The target is the putative bacterial chaperone CsaA: MTPFEAFNEVDIRIGEVVRVELNEKANKPAYKFWINFGELGEKTTSAQYTKLYSPEELVGQQVVCAVNLGSRKIAGFTSEVLMLGVDRAPGEVVYLTTERPVALGSKIF

The starting nanobody, numbered sequentially along its chain, is: DVQLVESGGGLVQPGGSLRLSCAASGFLDNIPAMSWFRQAPGKEREFIGAIFRFSGSTYYADSEKGRFTISRDNSKNTLYLQMNSLRPEDTAVYYCAANEYRKPGKRRPRIYWGQGTLVTVSS

The predicted pose of the binder on its target:
Amino acid sequence: MTPFEAFNEVDIRIGEVVRVELNEKANKPAYKFWINFGELGEKTTSAQYTKLYSPEELVGQQVVCAVNLGSRKIAGFTSEVLMLGVDRAPGEVVYLTTERPVALGSKIF
Amino acid sequence: DVQLVESGGGLVQPGGSLRLSCAASGFLDNIPAMSWFRQAPGKEREFIGAIFRFSGSTYYADSEKGRFTISRDNSKNTLYLQMNSLRPEDTAVYYCAANEYRKPGKRRPRIYWGQGTLVTVSS
């Protein structure tokens, strides 16, 4: 499998954050995210975006997620997607977004 | 800038209903979501629900499903919260919020808040 083929195997989509709550059962500070991917439906994830963001400011933002890596439970909450981010500094994870709003479920290429 | 003004709060008996309004004005083109929150005395601000511009969908906190309905009148730029079967525990200041989409080069997206409207549920 070439690197190009491997990249195309990961399904990366744009979703809109519709709800964010603290994951009180997580050992490290984490938020629970509910994300609308349009026709792909709503999907969930738990992720450690608590240092730079309040839950309120995340609602309505578009985020970049891998949606085909499989589901797992983390602290009693199902993670169906990987919300992509970058460490700005240790523990300061910044989420990836689009420069302007796009259709929900748009595929990254 | 966006300005939000809540109205419709007041005193209501348990089991009653009340409809709150949030009039929005200013530049609304970059507002993907509008939300209702409440804050009871001595408690943290609590999310009630939101309505989303692109999908038209509404989302509610689990604790509020079935009693509260969010709607929007686009012609008046007004957000509504219909509250039914009210209980004394619903006593709080109710806030409208509007979430601005993040702009390139900005450190964080703006959240616009109204002044709040007091709802008291008491016999």

All structures and binding outcomes here are computational estimates, and none has been measured.

## Variant 1: F52E

Honestly, the F52E mutant looks like a step backward from the start in predicted binding. The replacement trades an aromatic ring in the binder's CDR2 for a negative charge. Neither version can be placed reliably on the target, so contacts cannot explain the drop. The starting sequence remains the working design.

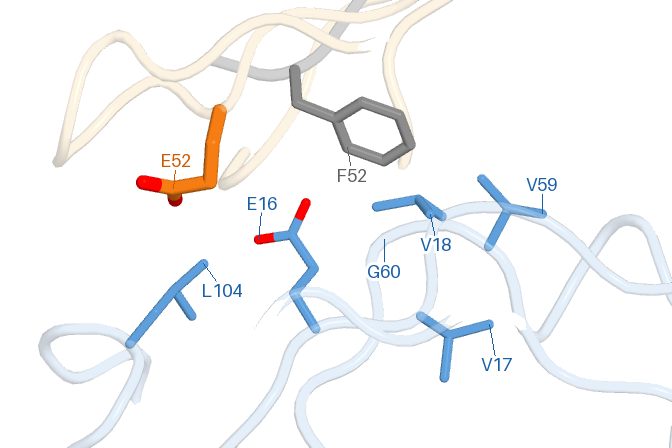
F52E is shown with the old side chain in gray, the new one in orange, and target residues including Glu16, Val18 and Val59 in blue. Throughout, dashed lines are the polar contacts of just the one model drawn; the text goes by what most predictions agree on, which may be fewer bonds.

## Variant 2: P104H and P109T

Predicted binding by the variant with P104H and P109T resembles that of the working design. Both replacements remove a proline from CDR3, which could loosen the loop, but there is no dependable model of the complex before or after. Neither is kept.

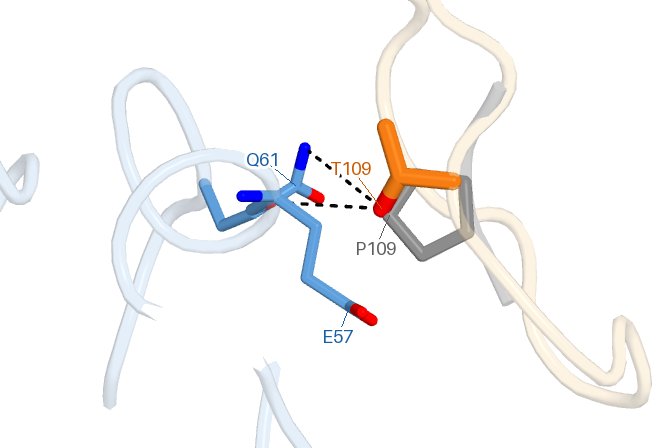
P109T is shown with target residues Glu57 and Gln61.

## Variant 3: N99L

Set against the working design, N99L is predicted to bind more weakly. A polar amide in CDR3 gives way to a hydrophobic side chain of similar shape. With the binder's placement still uncertain, the cause is unclear, and the replacement is dropped.

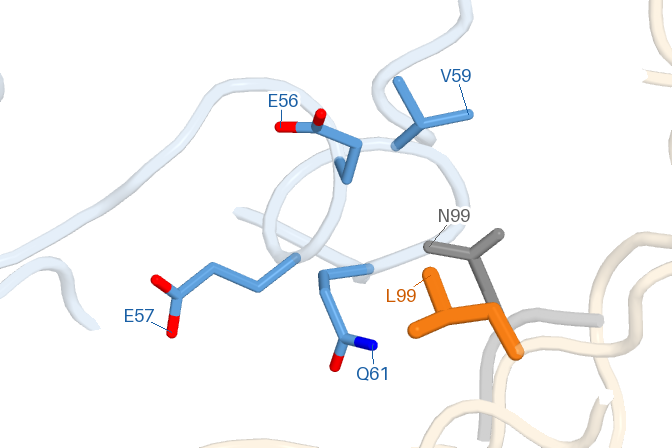
N99L is shown with target residues Glu56, Glu57, Val59 and Gln61.

## Variant 4: A33L

A33L, when placed in the working design, shifts computed binding unfavorably. Leucine adds bulk to CDR1, but again there are no trustworthy contacts to interpret. The binder keeps Ala33.

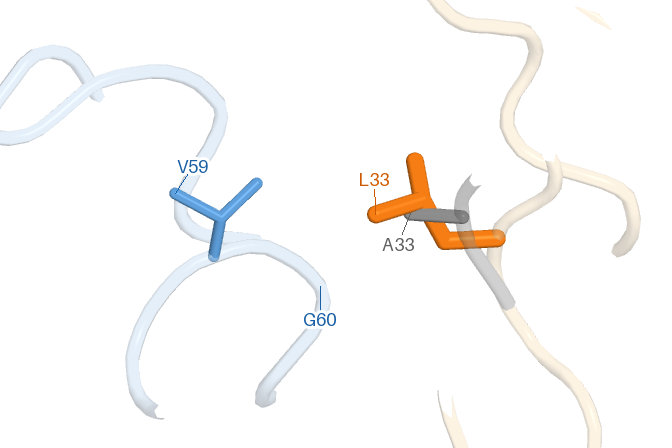
A33L is shown with target residues Val59 and Gly60.

## Variant 5: N99V and I111L

The mutant carrying N99V and I111L looks like a large improvement in the predictions. The binder now settles into a defined position, where its CDR3 residue Val99 rests against target Glu57 and its Leu111 against Glu56 and Glu57.

Glutamate has a short hydrocarbon stretch behind its charged tip, which may explain why nonpolar side chains fit here. The replacements arrive together, so neither can take the credit alone. Both enter the working design.

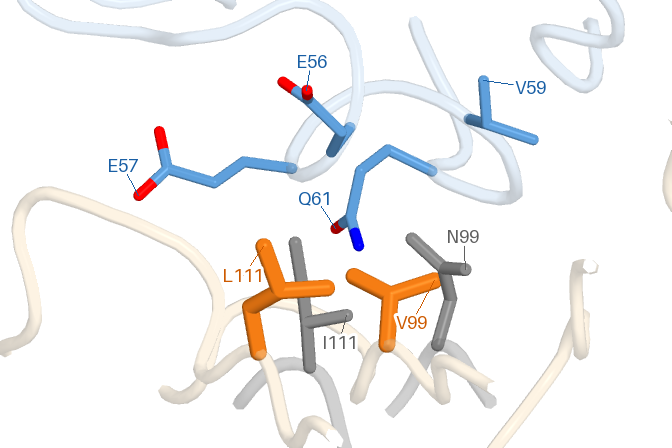
N99V and I111L are shown with target residues Glu56, Glu57, Val59 and Gln61.

## Variant 6: R107L

Modelled binding by the R107L variant surpasses that of the working design. In CDR3, Arg107 lies against target Arg88, bringing like charges together. Leu107 keeps the packing there and the backbone hydrogen bond to target Tyr53, and it also reaches target Leu52. Less repulsion and better hydrophobic contact probably account for the gain. R107L is carried forward.

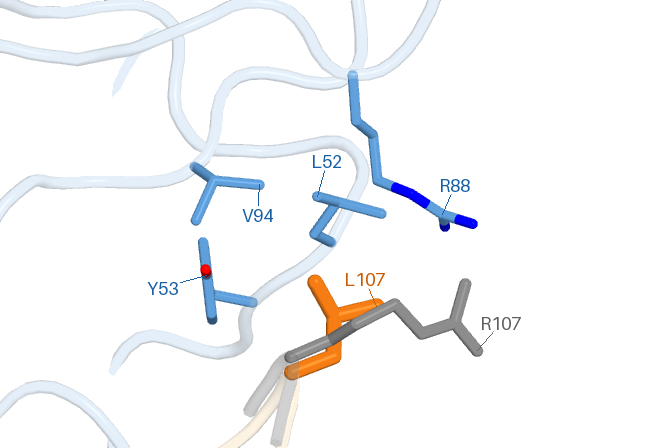
R107L is shown with target residues Leu52, Tyr53 and Arg88.

## Variant 7: P109R

Compared with the working design, P109R is predicted to bind far more weakly. The binder's Pro109 nestles against target Tyr53, Glu57 and Gln61, whereas with arginine no reliable complex emerges. A long, flexible side chain seems a poor substitute for the compact ring, even with an opposite charge nearby. Pro109 stays.

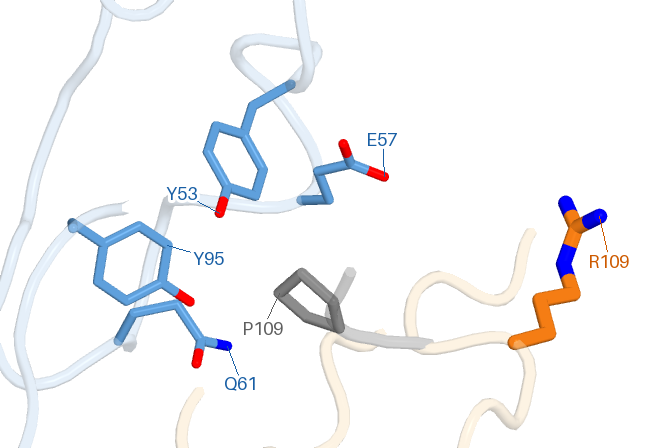
P109R is laid onto the earlier design's pose, with target residues Tyr53, Glu57, Gln61 and Tyr95.

## Variant 8: F52A and L111R

F52A and L111R, when placed in the working design, shift predicted binding sharply for the worse. The binder's Phe52 covers target Glu16, Val18, Val59 and Gly60, while Ala52 only grazes Glu16. Its Arg111 merely brushes target Ser54, Glu56 and Glu57, giving up leucine's packing without forming a salt bridge.

Binder residues Tyr59, Arg108 and Trp113 also lose packing, and its Asp62 comes near the like charge of target Glu21. Either replacement could be responsible, and neither is kept.

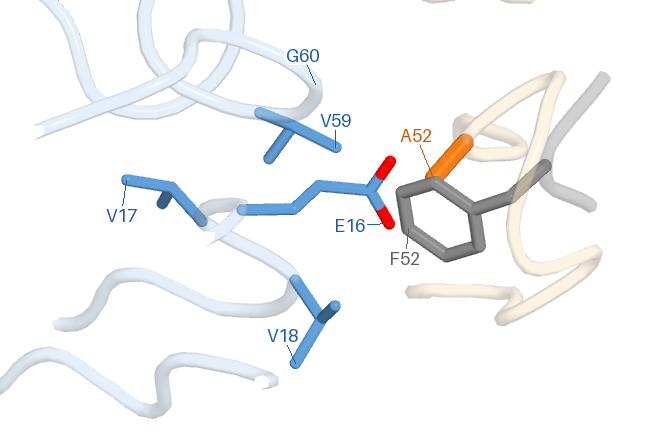
F52A is shown with target residues Glu16, Val18, Val59 and Gly60.

## Variant 9: P32A

Honestly, the P32A mutant looks like an improvement in computed binding. This CDR1 position sits against target Gly60 with either side chain, so the contacts do not explain the gain. Removing proline's backbone constraint may let the loop settle more comfortably. Ala32 joins the working design.

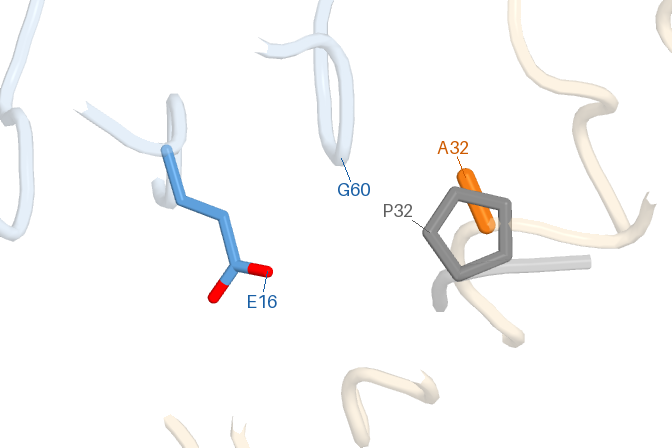
P32A is shown with target residues Glu16 and Gly60.

## Variant 10: R102Y

Predicted binding by the R102Y variant trails far behind that of the working design. Arg102, in CDR3, hydrogen bonds to target Tyr53 and to the backbone of target Tyr95, and also packs against Tyr95. Tyrosine preserves only this position's backbone hydrogen bond to target Gln61.

The binder's Leu107 also loses its hold on target Leu52, Tyr53 and Arg88, and new packing of binder Arg108 against target Glu57 does not compensate. The replacement is discarded.

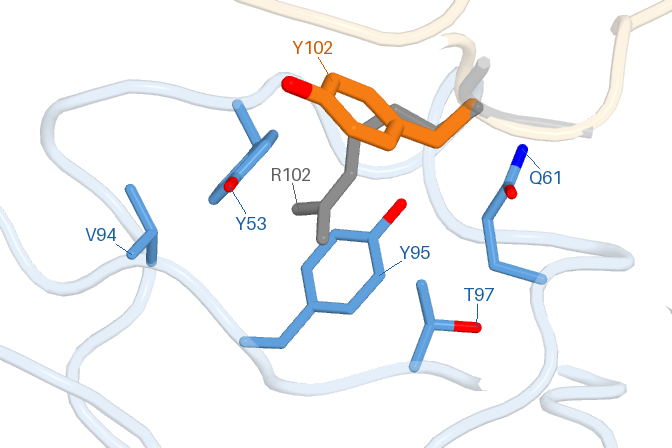
R102Y is shown with target residues Tyr53, Gln61 and Tyr95.

## Variant 11: R102F

Next to the working design, R102F is expected to bind much more weakly. As with tyrosine, only the backbone bond to target Gln61 survives at this position, and binder Leu107 loses the same contacts. Together the two variants suggest that arginine's reach and hydrogen bond donors anchor this stretch of CDR3 in a way these rings cannot. Arg102 stays.

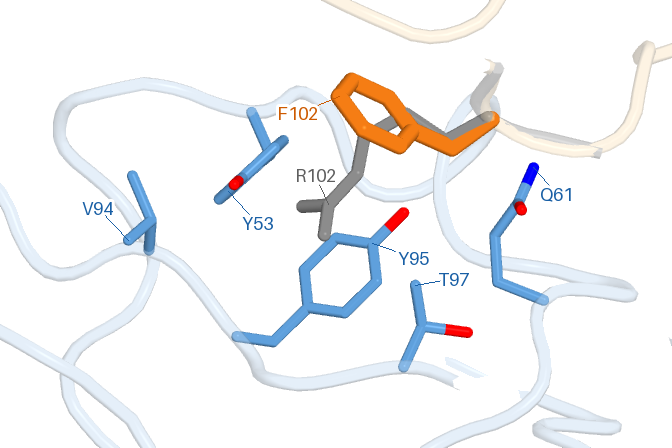
R102F is shown with target residues Tyr53, Gln61 and Tyr95.

## Variant 12: F52L and V99H

F52L and V99H, when introduced into the working design, cause a large unfavorable shift in modelled binding. The binder's Leu52 meets the same target residues as phenylalanine, but His99 loses valine's contact with target Glu57 and finds no stable partner.

The whole binder moves. Its Phe54 and Ser55 gain backbone hydrogen bonds to target Glu16, while its Ala32, Ala33 and Phe37 lose their packing. Histidine is the more obvious suspect, though the two effects cannot be separated. Both replacements are dropped.

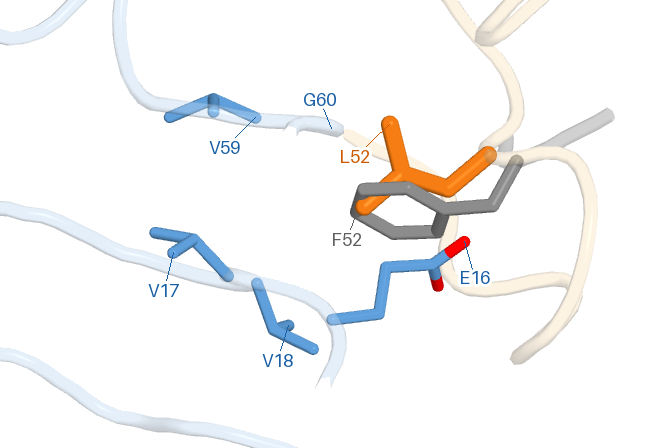
F52L is shown with target residues Glu16, Val18, Val59 and Gly60.

## Variant 13: P109N

The P109N mutant looks like a long step backward in the predictions. Asparagine hydrogen bonds with target Glu57 and Tyr95 and still touches Gln61, but it lacks proline's packing against Tyr53 and Glu57. Nearby, binder Arg102 loses its bond to the target Tyr95 backbone, and binder Leu107 and Arg108 lose contact with target Tyr53.

New hydrogen bonds need not pay for a disturbed loop. As P109R also suggests, proline probably holds CDR3 in a shape that suits this surface, and it is retained.

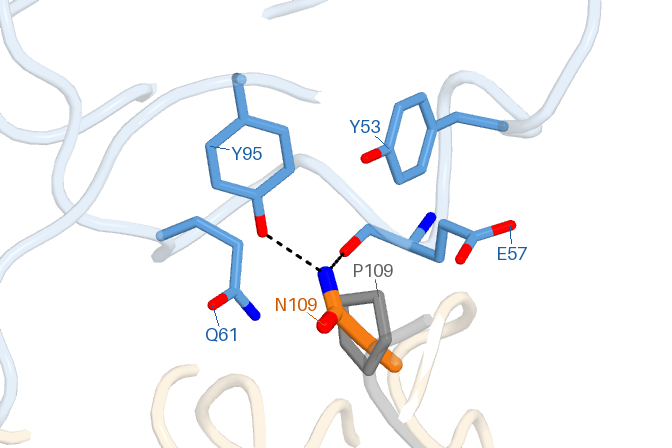
P109N is shown with target residues Tyr53, Glu57, Gln61 and Tyr95.

## Variant 14: A33L and S35T

Computed binding by the variant with A33L and S35T falls far short of that of the working design. In CDR1, Leu33 contacts target Val59 as alanine does, while Thr35 loses serine's faint touch there. Binder Tyr59 gains a hydrogen bond to target Arg19 but leaves Val18, and binder Phe47 and Arg108 lose packing.

Leucine may wedge the surfaces apart, which would agree with variant 4, but S35T could contribute too. Neither is kept.

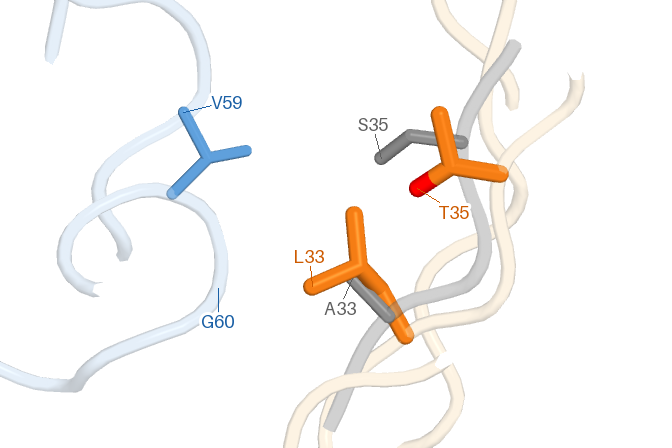
A33L and S35T are shown with target residues Val59 and Gly60.

## Variant 15: R108G

Against the working design, R108G is predicted to be a far weaker binder. Arg108, in CDR3, forms a salt bridge with target Glu57, hydrogen bonds to the backbone of Leu52 and lies along Tyr53. Glycine only skims Tyr53, and binder Pro109 loses its packing there as well. The missing side chain and a more flexible backbone probably both matter. Arg108 stays.

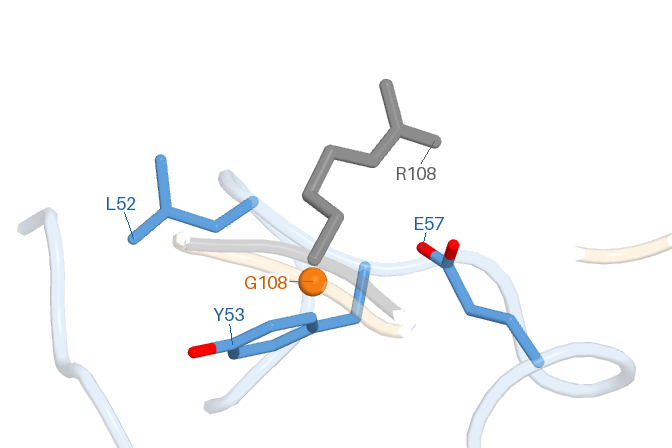
R108G is shown with target residues Leu52, Tyr53 and Glu57.

## Variant 16: V99E

V99E, when placed in the working design, greatly weakens predicted binding. The binder's Val99 rests against target Glu57, and with glutamate in its place the complex can no longer be modelled reliably. Repulsion from target Glu56 and Glu57 is a likely cause. The replacement is rejected.

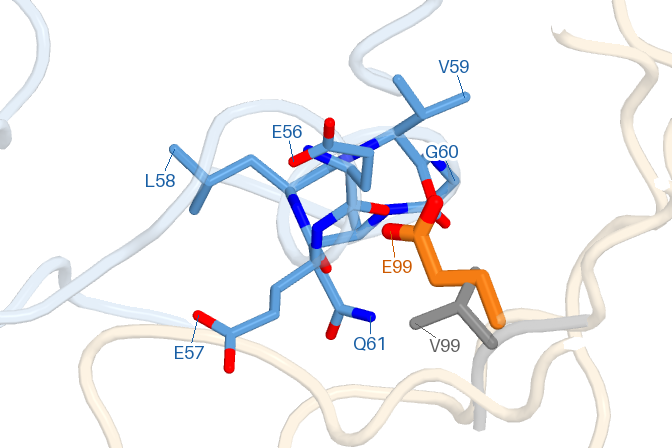
V99E is laid onto the earlier design's pose, with target residues Glu56, Glu57, Val59 and Gln61.

## What the predictions favor

The best design overall carries P32A, N99V, R107L and I111L, and is predicted to bind far better than the start: DVQLVESGGGLVQPGGSLRLSCAASGFLDNIAAMSWFRQAPGKEREFIGAIFRFSGSTYYADSEKGRFTISRDNSKNTLYLQMNSLRPEDTAVYYCAAVEYRKPGKLRPRLYWGQGTLVTVSS

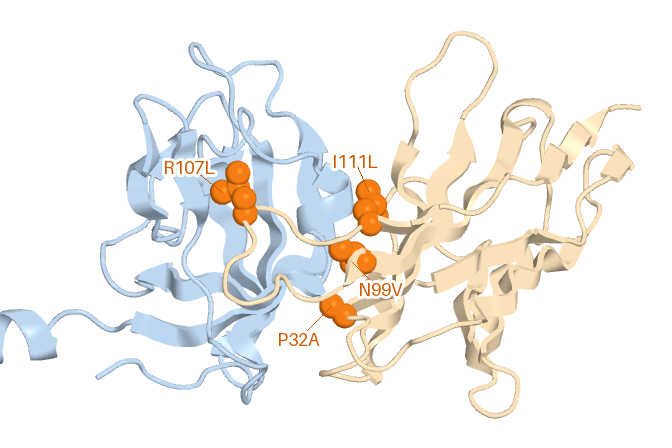
The final complex is shown with the target in pale blue, the binder in pale orange, and side chains that differ from the start as orange spheres.

The predictions favor a CDR3 that combines well-placed arginines with compact nonpolar side chains. Binder Arg102 bonds to target Tyr53 and Tyr95, binder Arg108 pairs with target Glu57, and Pro109 appears to support both. Around target Glu56 and Glu57, the binder does best with Val99 and Leu111, favored as a pair. Beside target Leu52 and Arg88, leucine suits binder position 107 better than a positive charge does.

Outside CDR3, the favored binder lays the broad ring of Phe52 across target Val18, Val59 and Gly60, and keeps its own positions 32 and 33 small. Its framework adds packing through Phe37, Phe47 and Trp113, and a salt bridge from Asp62 to target Arg19, although no variant tests these directly.

The predictions argue against a negative charge at binder position 52 or 99, an aromatic ring at 102, glycine at 108, arginine or asparagine at 109, and probably extra bulk at 33 or 99. An acidic patch on the target does not reward every added arginine, and a new hydrogen bond is unlikely to help if it costs the surrounding packing.